# Nanobody substitutions against a FAS1-like dehydratase domain

The target is a FAS1-like dehydratase domain-containing protein from Bacillaceae, and the sequence used may represent a single domain of it.

Target sequence: MTQLLEGRRSEVVDITVTEQMVRDYLEVIGADMEQLHIPVTMPFIFWHKLETPWLHNAGTLVHGEQAFMTHVPLSIGSTYQCHVEVKRARTKGSMQFLEHVLEVKDGDQLMCESISTIIVIGGGSK

The site includes helical residues (Tyr25, Val28, Phe44, Ile45, Trp47, His48, Leu55), strand residues (Leu61, His63, Ile118) and largely polar loop residues (Glu51, Thr52, His56, Asn57). The binder is a 124-residue nanobody, numbered sequentially rather than by an antibody scheme.

Starting design: QVQLVESVGGLVQPGDSLRLSCAASGPIFFINAIAWFRQVPGKEREFVSHISFDGETNYADSVEGRFTISRDSAKRTVYLQMNTLAPEDTAAYYCAALYPGQRDYSDPSYYNSWGQGTLVTVSS

Co-folded model of the target and the binder:
């Protein structure tokens, strides 16, 4: 089951980084609103516009480790091609550790990545 | 993990209004949507309304036009304004959090975190 999840990936979705999206994120994290900027952590929320059906009814989900890689900073008003893929899956007892990498691209240019370990507890195989 | 706490509900008269709040804590950027569900004893939980992280909202037909969902991101709180309440709105109201990757907001089985519930009684 773990091997069946490695390589699972979402469809690619075009996501536009709007000023409102940035304002909403800055408010959530309690950041200064006087000068709008895209925090290096913000790409995580692009996952909200993607489908990852392998997580549906998978059991209890826990957000584990989180990392971000910025290669090229994002711009407000720009549209990027985004998808998420399970790059690695490990099983330890009743827990599955699923490393999800969300990639943000501008054509062939990889702009940034959000790397999320999702831990599935007590779920059946999918 | 995400924790959700509903405000205290109440006993009201038909035609009254009531506002519920749902305060979220923990890793809240992990939340794709917050929804309200309601349940009458002996029945299944019924979808009421949701608000997604990007601000999209939807309502069950039975409450559309009377209920409004909104949020205050700085307070990490979602509100349900319930107007023109009728006895049929009497239920336990629950807020729930939907994790990323699912976009069917109306099915309670997809929600991973739930509040404790709060009772709203509209006298008959």
């Amino acid at each position: 089951m773990t091997q069946l999840l490695e390589g699972r990936r979402s469809e690619v979705v075009d996501i536009t980084v709007t000023e409102q999206m940035v304002r909403d994120y800055l408010e959530v994290i309690g950041a200064d609103m006087e000068q709008l900027h895209i925090p290096v952590t913000m790409p995580f929320i692009f996952w909200h516009k993607l489908e990852t059906p392998w997580l549906h009814n998978a059991g209890t989900l826990v957000h584990g480790e989180q990392a971000f890689m910025t290669h090229v900073p994002l711009s407000i008003g720009s549209t990027y091609q985004c998808h998420v893929e399970v790059k690695r899956a490990r099983t330890k007892g009743s827990m599955q550790f699923l490393e999800h990498v969300l990639e943000v691209k501008d054509g062939d240019q990889l702009m940034c990545e959000s790397i999320s370990t999702i831990i599935v507890i007590g779920g059946g195989s999918k | 993990q995400v924790q959700l706490v509903e405000s205290v509900g109440g006993l009201v008269q038909p035609g009254d209004s009531l506002r519920l709040s749902c305060a979220a804590s923990g890793p809240i950027f992990f939340i794709n949507a917050i929804a309200w569900f309601r349940q009458v004893p002996g029945k299944e939980r019924e979808f009421v309304s949701h608000i997604s992280f990007d601000g999209e909202t939807n309502y069950a037909d039975s409450v559309e036009g009377r209920f409004t969902i909104s949020r205050d991101s700085a307070k990490r709180t979602v509100y349900l304004q319930m107007n023109t309440l009728a006895p049929e709105d009497t239920a336990a109201y629950y807020c729930a959090a939907l994790y990323p990757g699912q976009r069917d907001y109306s099915d309670p089985s997809y929600y991973n975190s739930w509040g404790q519930g709060t009772l709203v009684t509209v006298s008959s």

All structures and binding changes described here are computed, not measured. Each variant is made from, and compared with, the best design so far.

## p.Asn112Gln

Asn112 in the binder's CDR3 only grazes target Gly59 and Leu61. With glutamine, predicted affinity is essentially unchanged, and the substitution is not kept. Gln112 still brushes Leu61, suggesting that a slightly longer amide matters little at this edge of the interface.

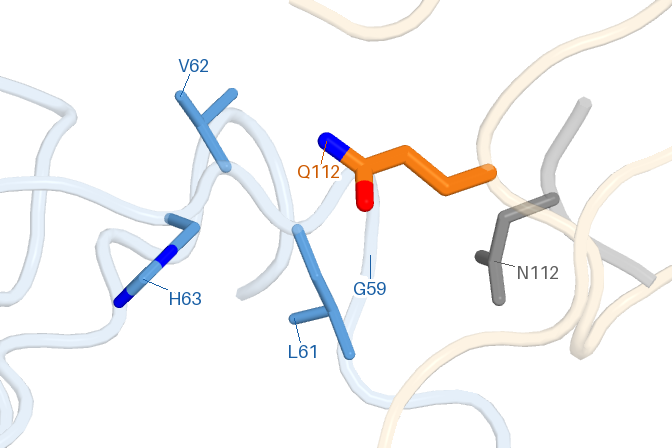
p.Asn112Gln near target Gly59, Leu61, Val62 and His63, with the old side chain gray, the new one orange and target residues blue. Only one of the repeated predictions is pictured each time, with dashes for its possible hydrogen bonds; a bond that most other predictions lack is treated as absent in the text.

## p.Phe53Asn + p.Gln102Leu

Phe53 in CDR2 rests against target Ile45 and His48, and Gln102 in CDR3 against target His56. Predicted affinity decreases sharply, and the pair is dropped. The model cannot place this variant reliably. Losing aromatic packing at position 53 is a plausible cause, but Leu102 may also contribute.

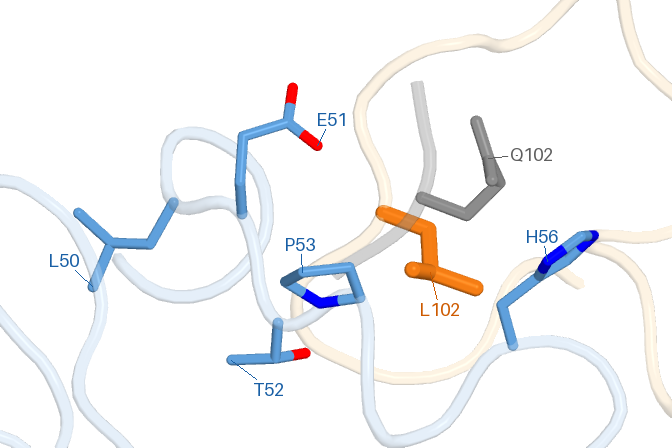
p.Gln102Leu beside target Glu51, Thr52 and His56.

## p.Ile28Thr + p.Asn32Ala

Both residues lie in CDR1, where Ile28 contacts target Val28 and Asn32 contacts target His48. Predicted affinity holds about level, so the starting design stays. Thr28 has no consistent contact, while Ala32 still meets His48. Binder Gln1 leaves target Val62, but binder Phe29 gains target Tyr25 and binder Phe53 gains Tyr25 and Val28, which may offset the losses.

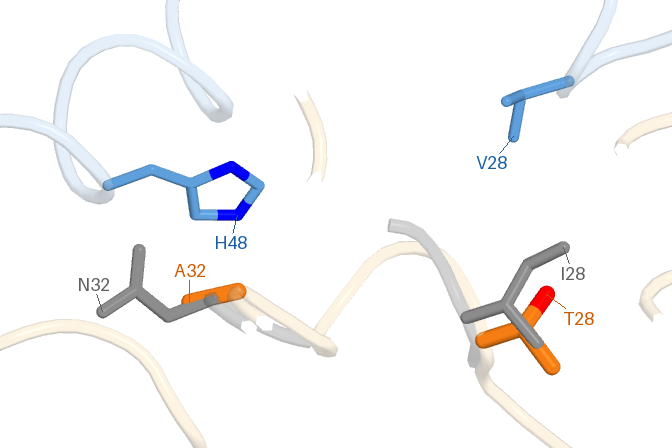
p.Ile28Thr + p.Asn32Ala with target Val28 and His48.

## p.Phe30Asn + p.Gly101Arg

Phe30 in CDR1 lies against target Phe44, His63 and Ile118. The backbone of Gly101 in CDR3 hydrogen-bonds to target His56 and to the backbone of target Thr52. A large decrease in predicted affinity follows, and neither substitution is retained. No dependable binding arrangement emerges. Asparagine probably suits the largely nonpolar patch poorly, and arginine may crowd the close backbone approach, but their effects cannot be separated.

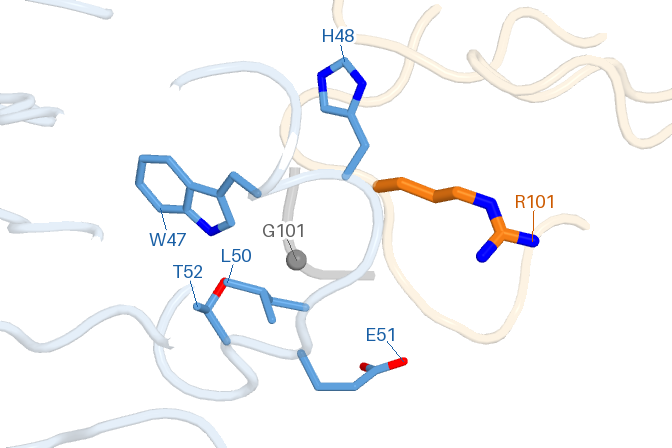
p.Gly101Arg, laid onto the earlier design's pose, near target Trp47, His48 and Thr52.

## p.Phe53Asn

Here the binder's Phe53, which covers target Ile45 and His48, is replaced alone. Predicted affinity decreases, and the variant is set aside. Its position on the target is again uncertain. This substitution is therefore unfavorable by itself, probably because a small polar amide cannot cover the helical surface as a phenyl ring does.

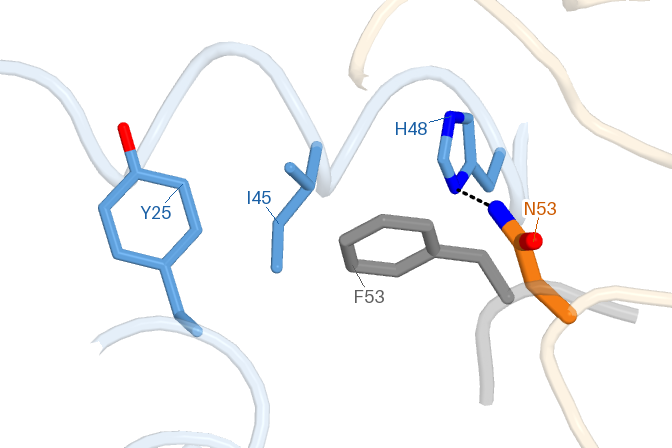
p.Phe53Asn with target Tyr25, Ile45 and His48.

## p.Phe53Leu + p.Arg103Asn

Phe53, the partner of target Ile45 and His48, changes together with Arg103 in CDR3, which hydrogen-bonds to the His48 backbone and lies against target Glu51. Predicted affinity decreases steeply, leaving the starting design in place. The model settles on no clear complex. Leucine may be too small at position 53, or asparagine too short at 103, or both.

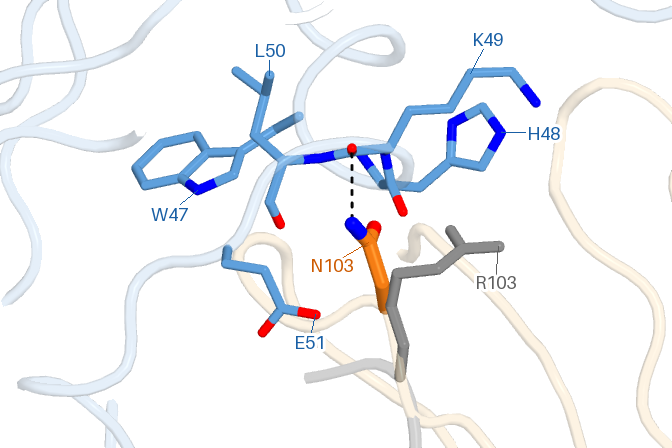
p.Arg103Asn beside target His48, Lys49 and Glu51.

## p.Gly101Leu

Binder Gly101 uses its backbone to hydrogen-bond with target Thr52 and His56. Introducing leucine decreases predicted affinity, so glycine stays. The variant has no well-defined placement. As with arginine, a bulky side chain probably keeps the CDR3 backbone from approaching the target loop.

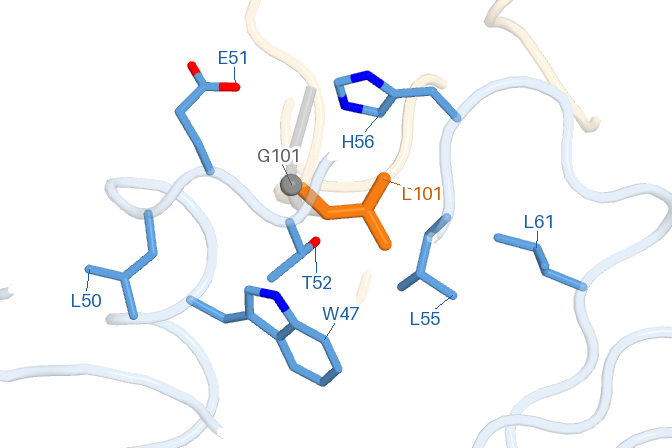
p.Gly101Leu, laid onto the earlier design's pose, among target Trp47, Thr52, Leu55 and His56.

## p.Pro100Phe + p.Gly101Ala

Pro100 in CDR3 sits against target Trp47 and His48, next to Gly101 and its bonds to target Thr52 and His56. There is no appreciable change in predicted affinity, and the pair is not adopted. Phe100 keeps Trp47, gives up His48 and reaches target Leu55, Leu61 and Ile118. Ala101 retains only the His56 bond, while binder Tyr99 and Ser73 lose target Leu61 and Glu27, respectively. The added hydrophobic packing may roughly balance these losses.

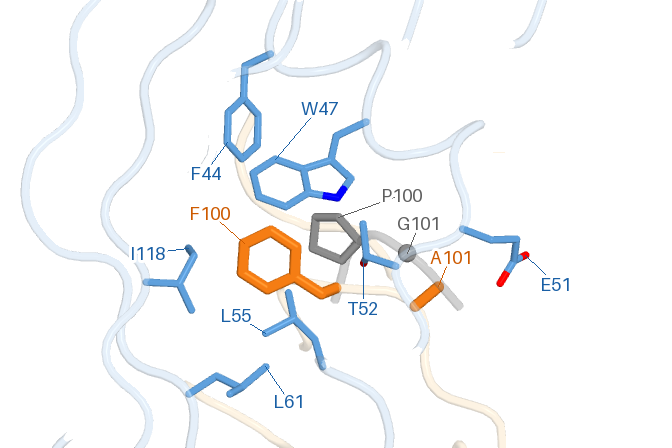
p.Pro100Phe + p.Gly101Ala near target Trp47, Thr52, Leu55, Leu61 and Ile118.

## p.Phe30Leu + p.Ile31Tyr

In CDR1, Phe30 occupies the patch of target Phe44, His63 and Ile118, whereas Ile31 scarcely reaches target His48. Predicted affinity increases, and this variant becomes the best design so far.

Tyr31 takes over Phe44 and His63. Leu30 turns to target Tyr25 and Val28, and its backbone hydrogen-bonds to His48. Binder Tyr99 gains target His63 and Ile118, binder Phe29 moves from Phe44 to Val28, and binder Gln1 and Ile28 lose their contacts. The pair appears to let neighboring CDR1 residues fill separate patches, although neither substitution can be credited alone.

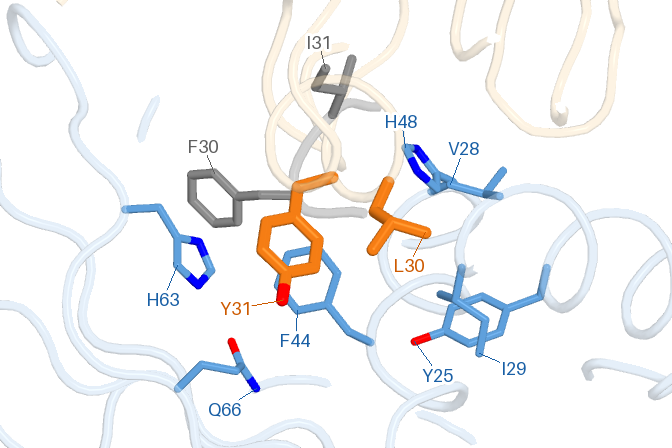
p.Phe30Leu + p.Ile31Tyr, with the old binder laid onto the new pose, near target Tyr25, Val28, Phe44, His48 and His63.

## p.Leu30Glu

The binder's Leu30 now nestles against target Tyr25 and Val28, with a backbone bond to target His48. Glutamate produces a large decrease in predicted affinity and is discarded. The model finds no convincing fit, consistent with the cost of burying a charge against nonpolar side chains.

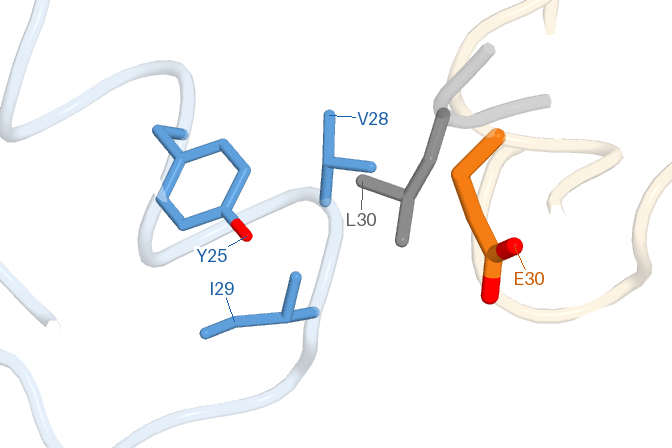
p.Leu30Glu with target Tyr25, Val28 and Ile29.

## p.Tyr99Phe + p.Tyr110Arg

In CDR3, Tyr99 contacts target Leu61, His63 and Ile118, while Tyr110 lies against target His56 and Asn57 and hydrogen-bonds to the latter. The pair increases predicted affinity and is carried forward.

Phe99 keeps His63 and Ile118 and exchanges Leu61 for target Phe44, Trp47 and Leu55. Arg110 preserves the His56 packing and Asn57 bond and adds a hydrogen bond to the His56 backbone. Without its hydroxyl, the ring at 99 may settle more easily into the hydrophobic pocket, while arginine offers hydrogen-bond donors to the polar loop. Either or both could account for the gain.

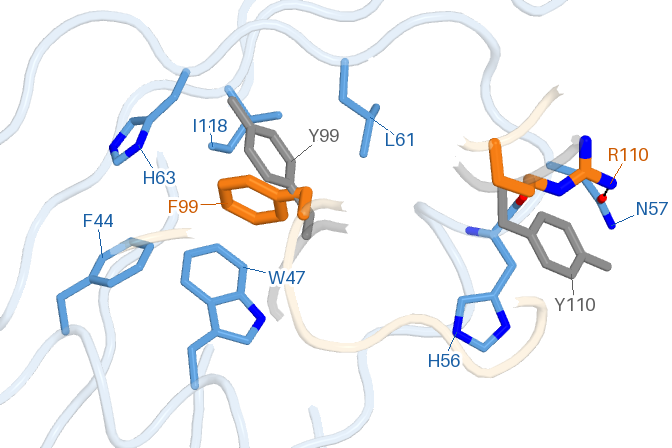
p.Tyr99Phe + p.Tyr110Arg with target Phe44, Trp47, His56, Asn57, His63 and Ile118.

## p.Leu30Phe

This substitution restores the binder's original residue in place of Leu30, which engages target Tyr25, Val28 and His48. Predicted affinity decreases markedly, so leucine remains. Phe30 contacts target Val28 and Ile29 but lacks the Tyr25 packing and the backbone bond to His48, although binder Phe53 gains Val28. With binder Tyr31 and Phe99 present, the ring's original patch is probably occupied, and it seems to fit the leucine site poorly.

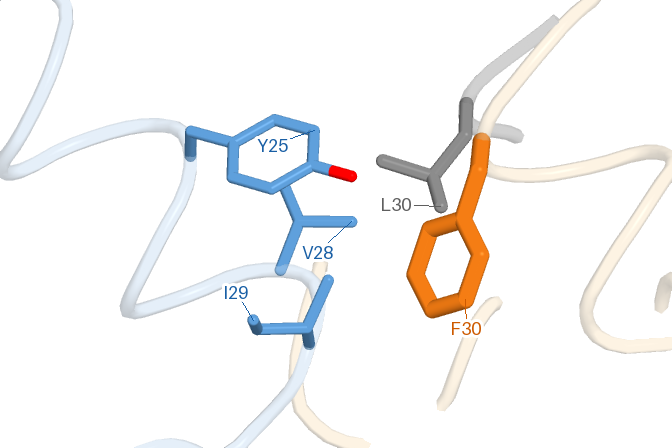
p.Leu30Phe with target Tyr25, Val28 and Ile29.

## p.Asn32Ala

Asn32 in CDR1 makes only glancing contact with target His48 at this stage. With alanine, predicted affinity increases, giving a new best design so far. Ala32 is just as peripheral, and the differences appear elsewhere. Binder Tyr31 hydrogen-bonds to target His63, binder Arg103 bonds to the backbone of target Lys49 and holds target Glu51 by a salt bridge rather than packing, and binder Asp54 loses its salt bridge to Lys49.

The smaller side chain may let its neighbors settle, though its own contacts do not explain the gain. It made no net difference earlier alongside p.Ile28Thr, so the benefit may depend on context.

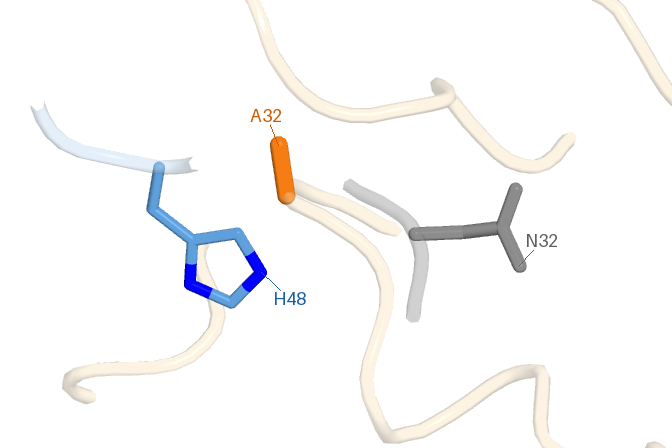
p.Asn32Ala beside target His48.

## p.Pro100Phe + p.Asp104Ser

Binder Pro100 now contacts target Phe44, Trp47 and His48, while Asp104 in CDR3 has no regular partner. Predicted affinity decreases substantially, and the pair is not kept. Phe100 leaves His48 and extends to target Leu55, Leu61 and Ile118, while Ser104 merely skims target Glu51. Binder Asp54 regains target Lys49, but binder Phe99 loses Trp47 and Ile118, and binder Ser73 loses target Glu27.

The adjacent rings probably compete for one pocket. That would fit the earlier neutral result with Phe100, when residue 99 did not yet fill it, although Ser104 may also matter.

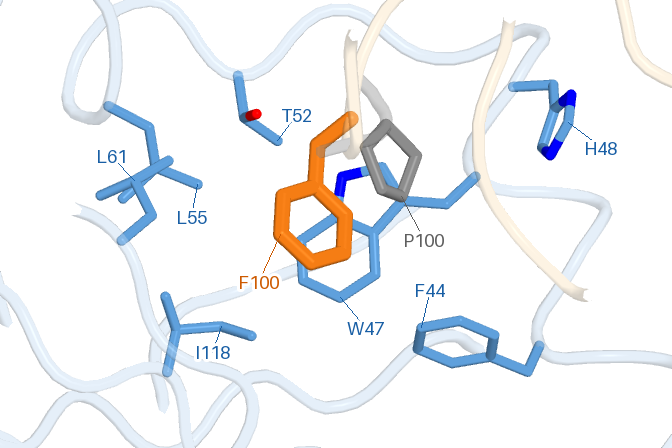
p.Pro100Phe among target Phe44, Trp47, His48, Leu55, Leu61 and Ile118.

## p.Pro100Phe + p.Arg103Ser

Pro100, against target Phe44, Trp47 and His48, is replaced along with Arg103, which binds the target's Lys49 backbone and Glu51 side chain. The result is a large decrease in predicted affinity, and both substitutions are dropped.

The binder shifts, and Phe100 again takes Trp47 from Phe99. Binder Ser103, Gln102 and Arg110 form new polar contacts with Glu51, and binder Asp54 pairs with Lys49. However, the hydrogen bonds from binder Leu30 to target His48 and from binder Tyr31 to target His63 disappear. The new polar contacts apparently cannot compensate for the disturbed core.

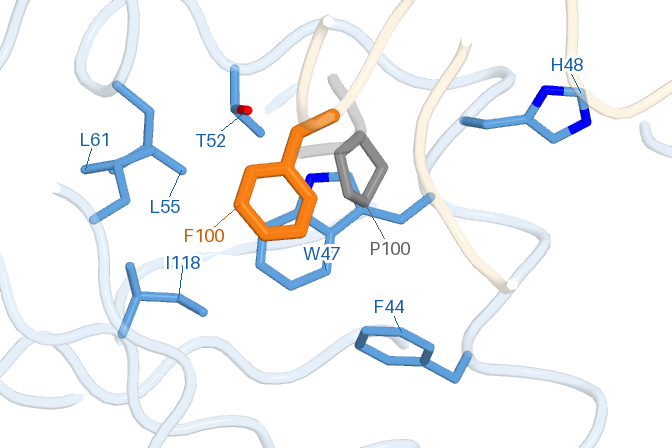
p.Pro100Phe near target Trp47, Leu55, Leu61 and Ile118.

## p.Ala33Pro + p.Arg103Ser

Ala33 in CDR1 has no lasting target contact, whereas binder Arg103 holds target Lys49 and Glu51. Predicted affinity decreases strongly, and the best design so far stands.

The binder again shifts. Pro33 meets target His48, and Ser103 only brushes Glu51. Binder Gly101 gains a backbone bond to target Trp47 and binder Asp54 pairs with Lys49, but Leu30 and Tyr31 lose their hydrogen bonds, and Leu30 leaves target Tyr25. Arg103 may help fix the binder's orientation, though it is never replaced alone and proline could also distort CDR1.

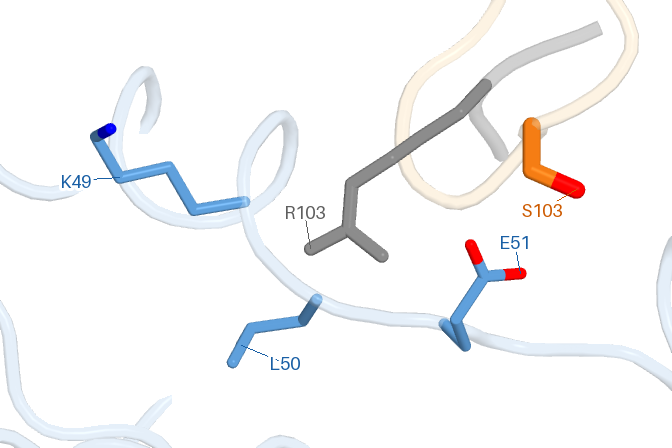
p.Arg103Ser beside target Lys49, Leu50 and Glu51.

## The final design and the target's preferences

The best design overall carries p.Phe30Leu + p.Ile31Tyr + p.Asn32Ala + p.Tyr99Phe + p.Tyr110Arg. Its predicted affinity is much higher than that of the starting design, and its interface is modelled with moderate confidence.

Final design: QVQLVESVGGLVQPGDSLRLSCAASGPIFLYAAIAWFRQVPGKEREFVSHISFDGETNYADSVEGRFTISRDSAKRTVYLQMNTLAPEDTAAYYCAALFPGQRDYSDPSRYNSWGQGTLVTVSS

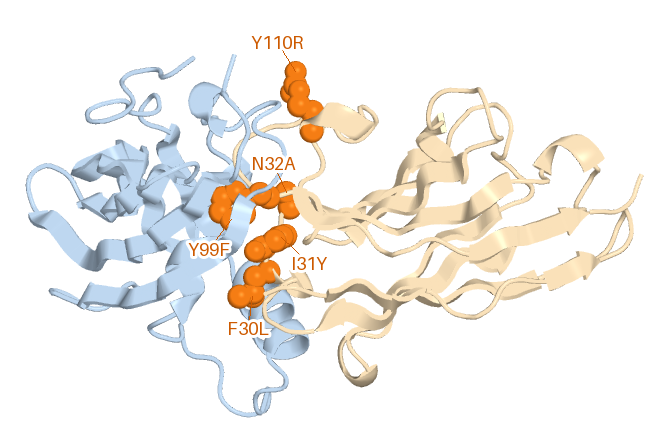
The final complex, with the target pale blue, the binder pale orange and side chains that differ from the start as orange spheres.

The predictions favor a hydrophobic core with side chains sized to their patches. Binder Leu30 covers target Tyr25 and Val28, binder Tyr31 meets target Phe44 and His63, and binder Phe53 spans the helical surface around target Ile45 and His48. Binder Phe99 fills the pocket of target Phe44, Trp47, Leu55 and Ile118, with compact Pro100 beside it and a small residue preferred at binder position 32.

Along the target loop, the predictions favor Gly101 for backbone bonds to Thr52 and His56, and long, basic side chains at binder positions 103 and 110, facing Glu51 and His56. Support for the arginines comes only from paired substitutions.

The changes to avoid, by these predictions, are a charge or an aromatic ring at 30 in the rearranged CDR1, a small polar residue at 53, a bulky residue at 101 and, probably, a second ring beside Phe99 or a short side chain at 103.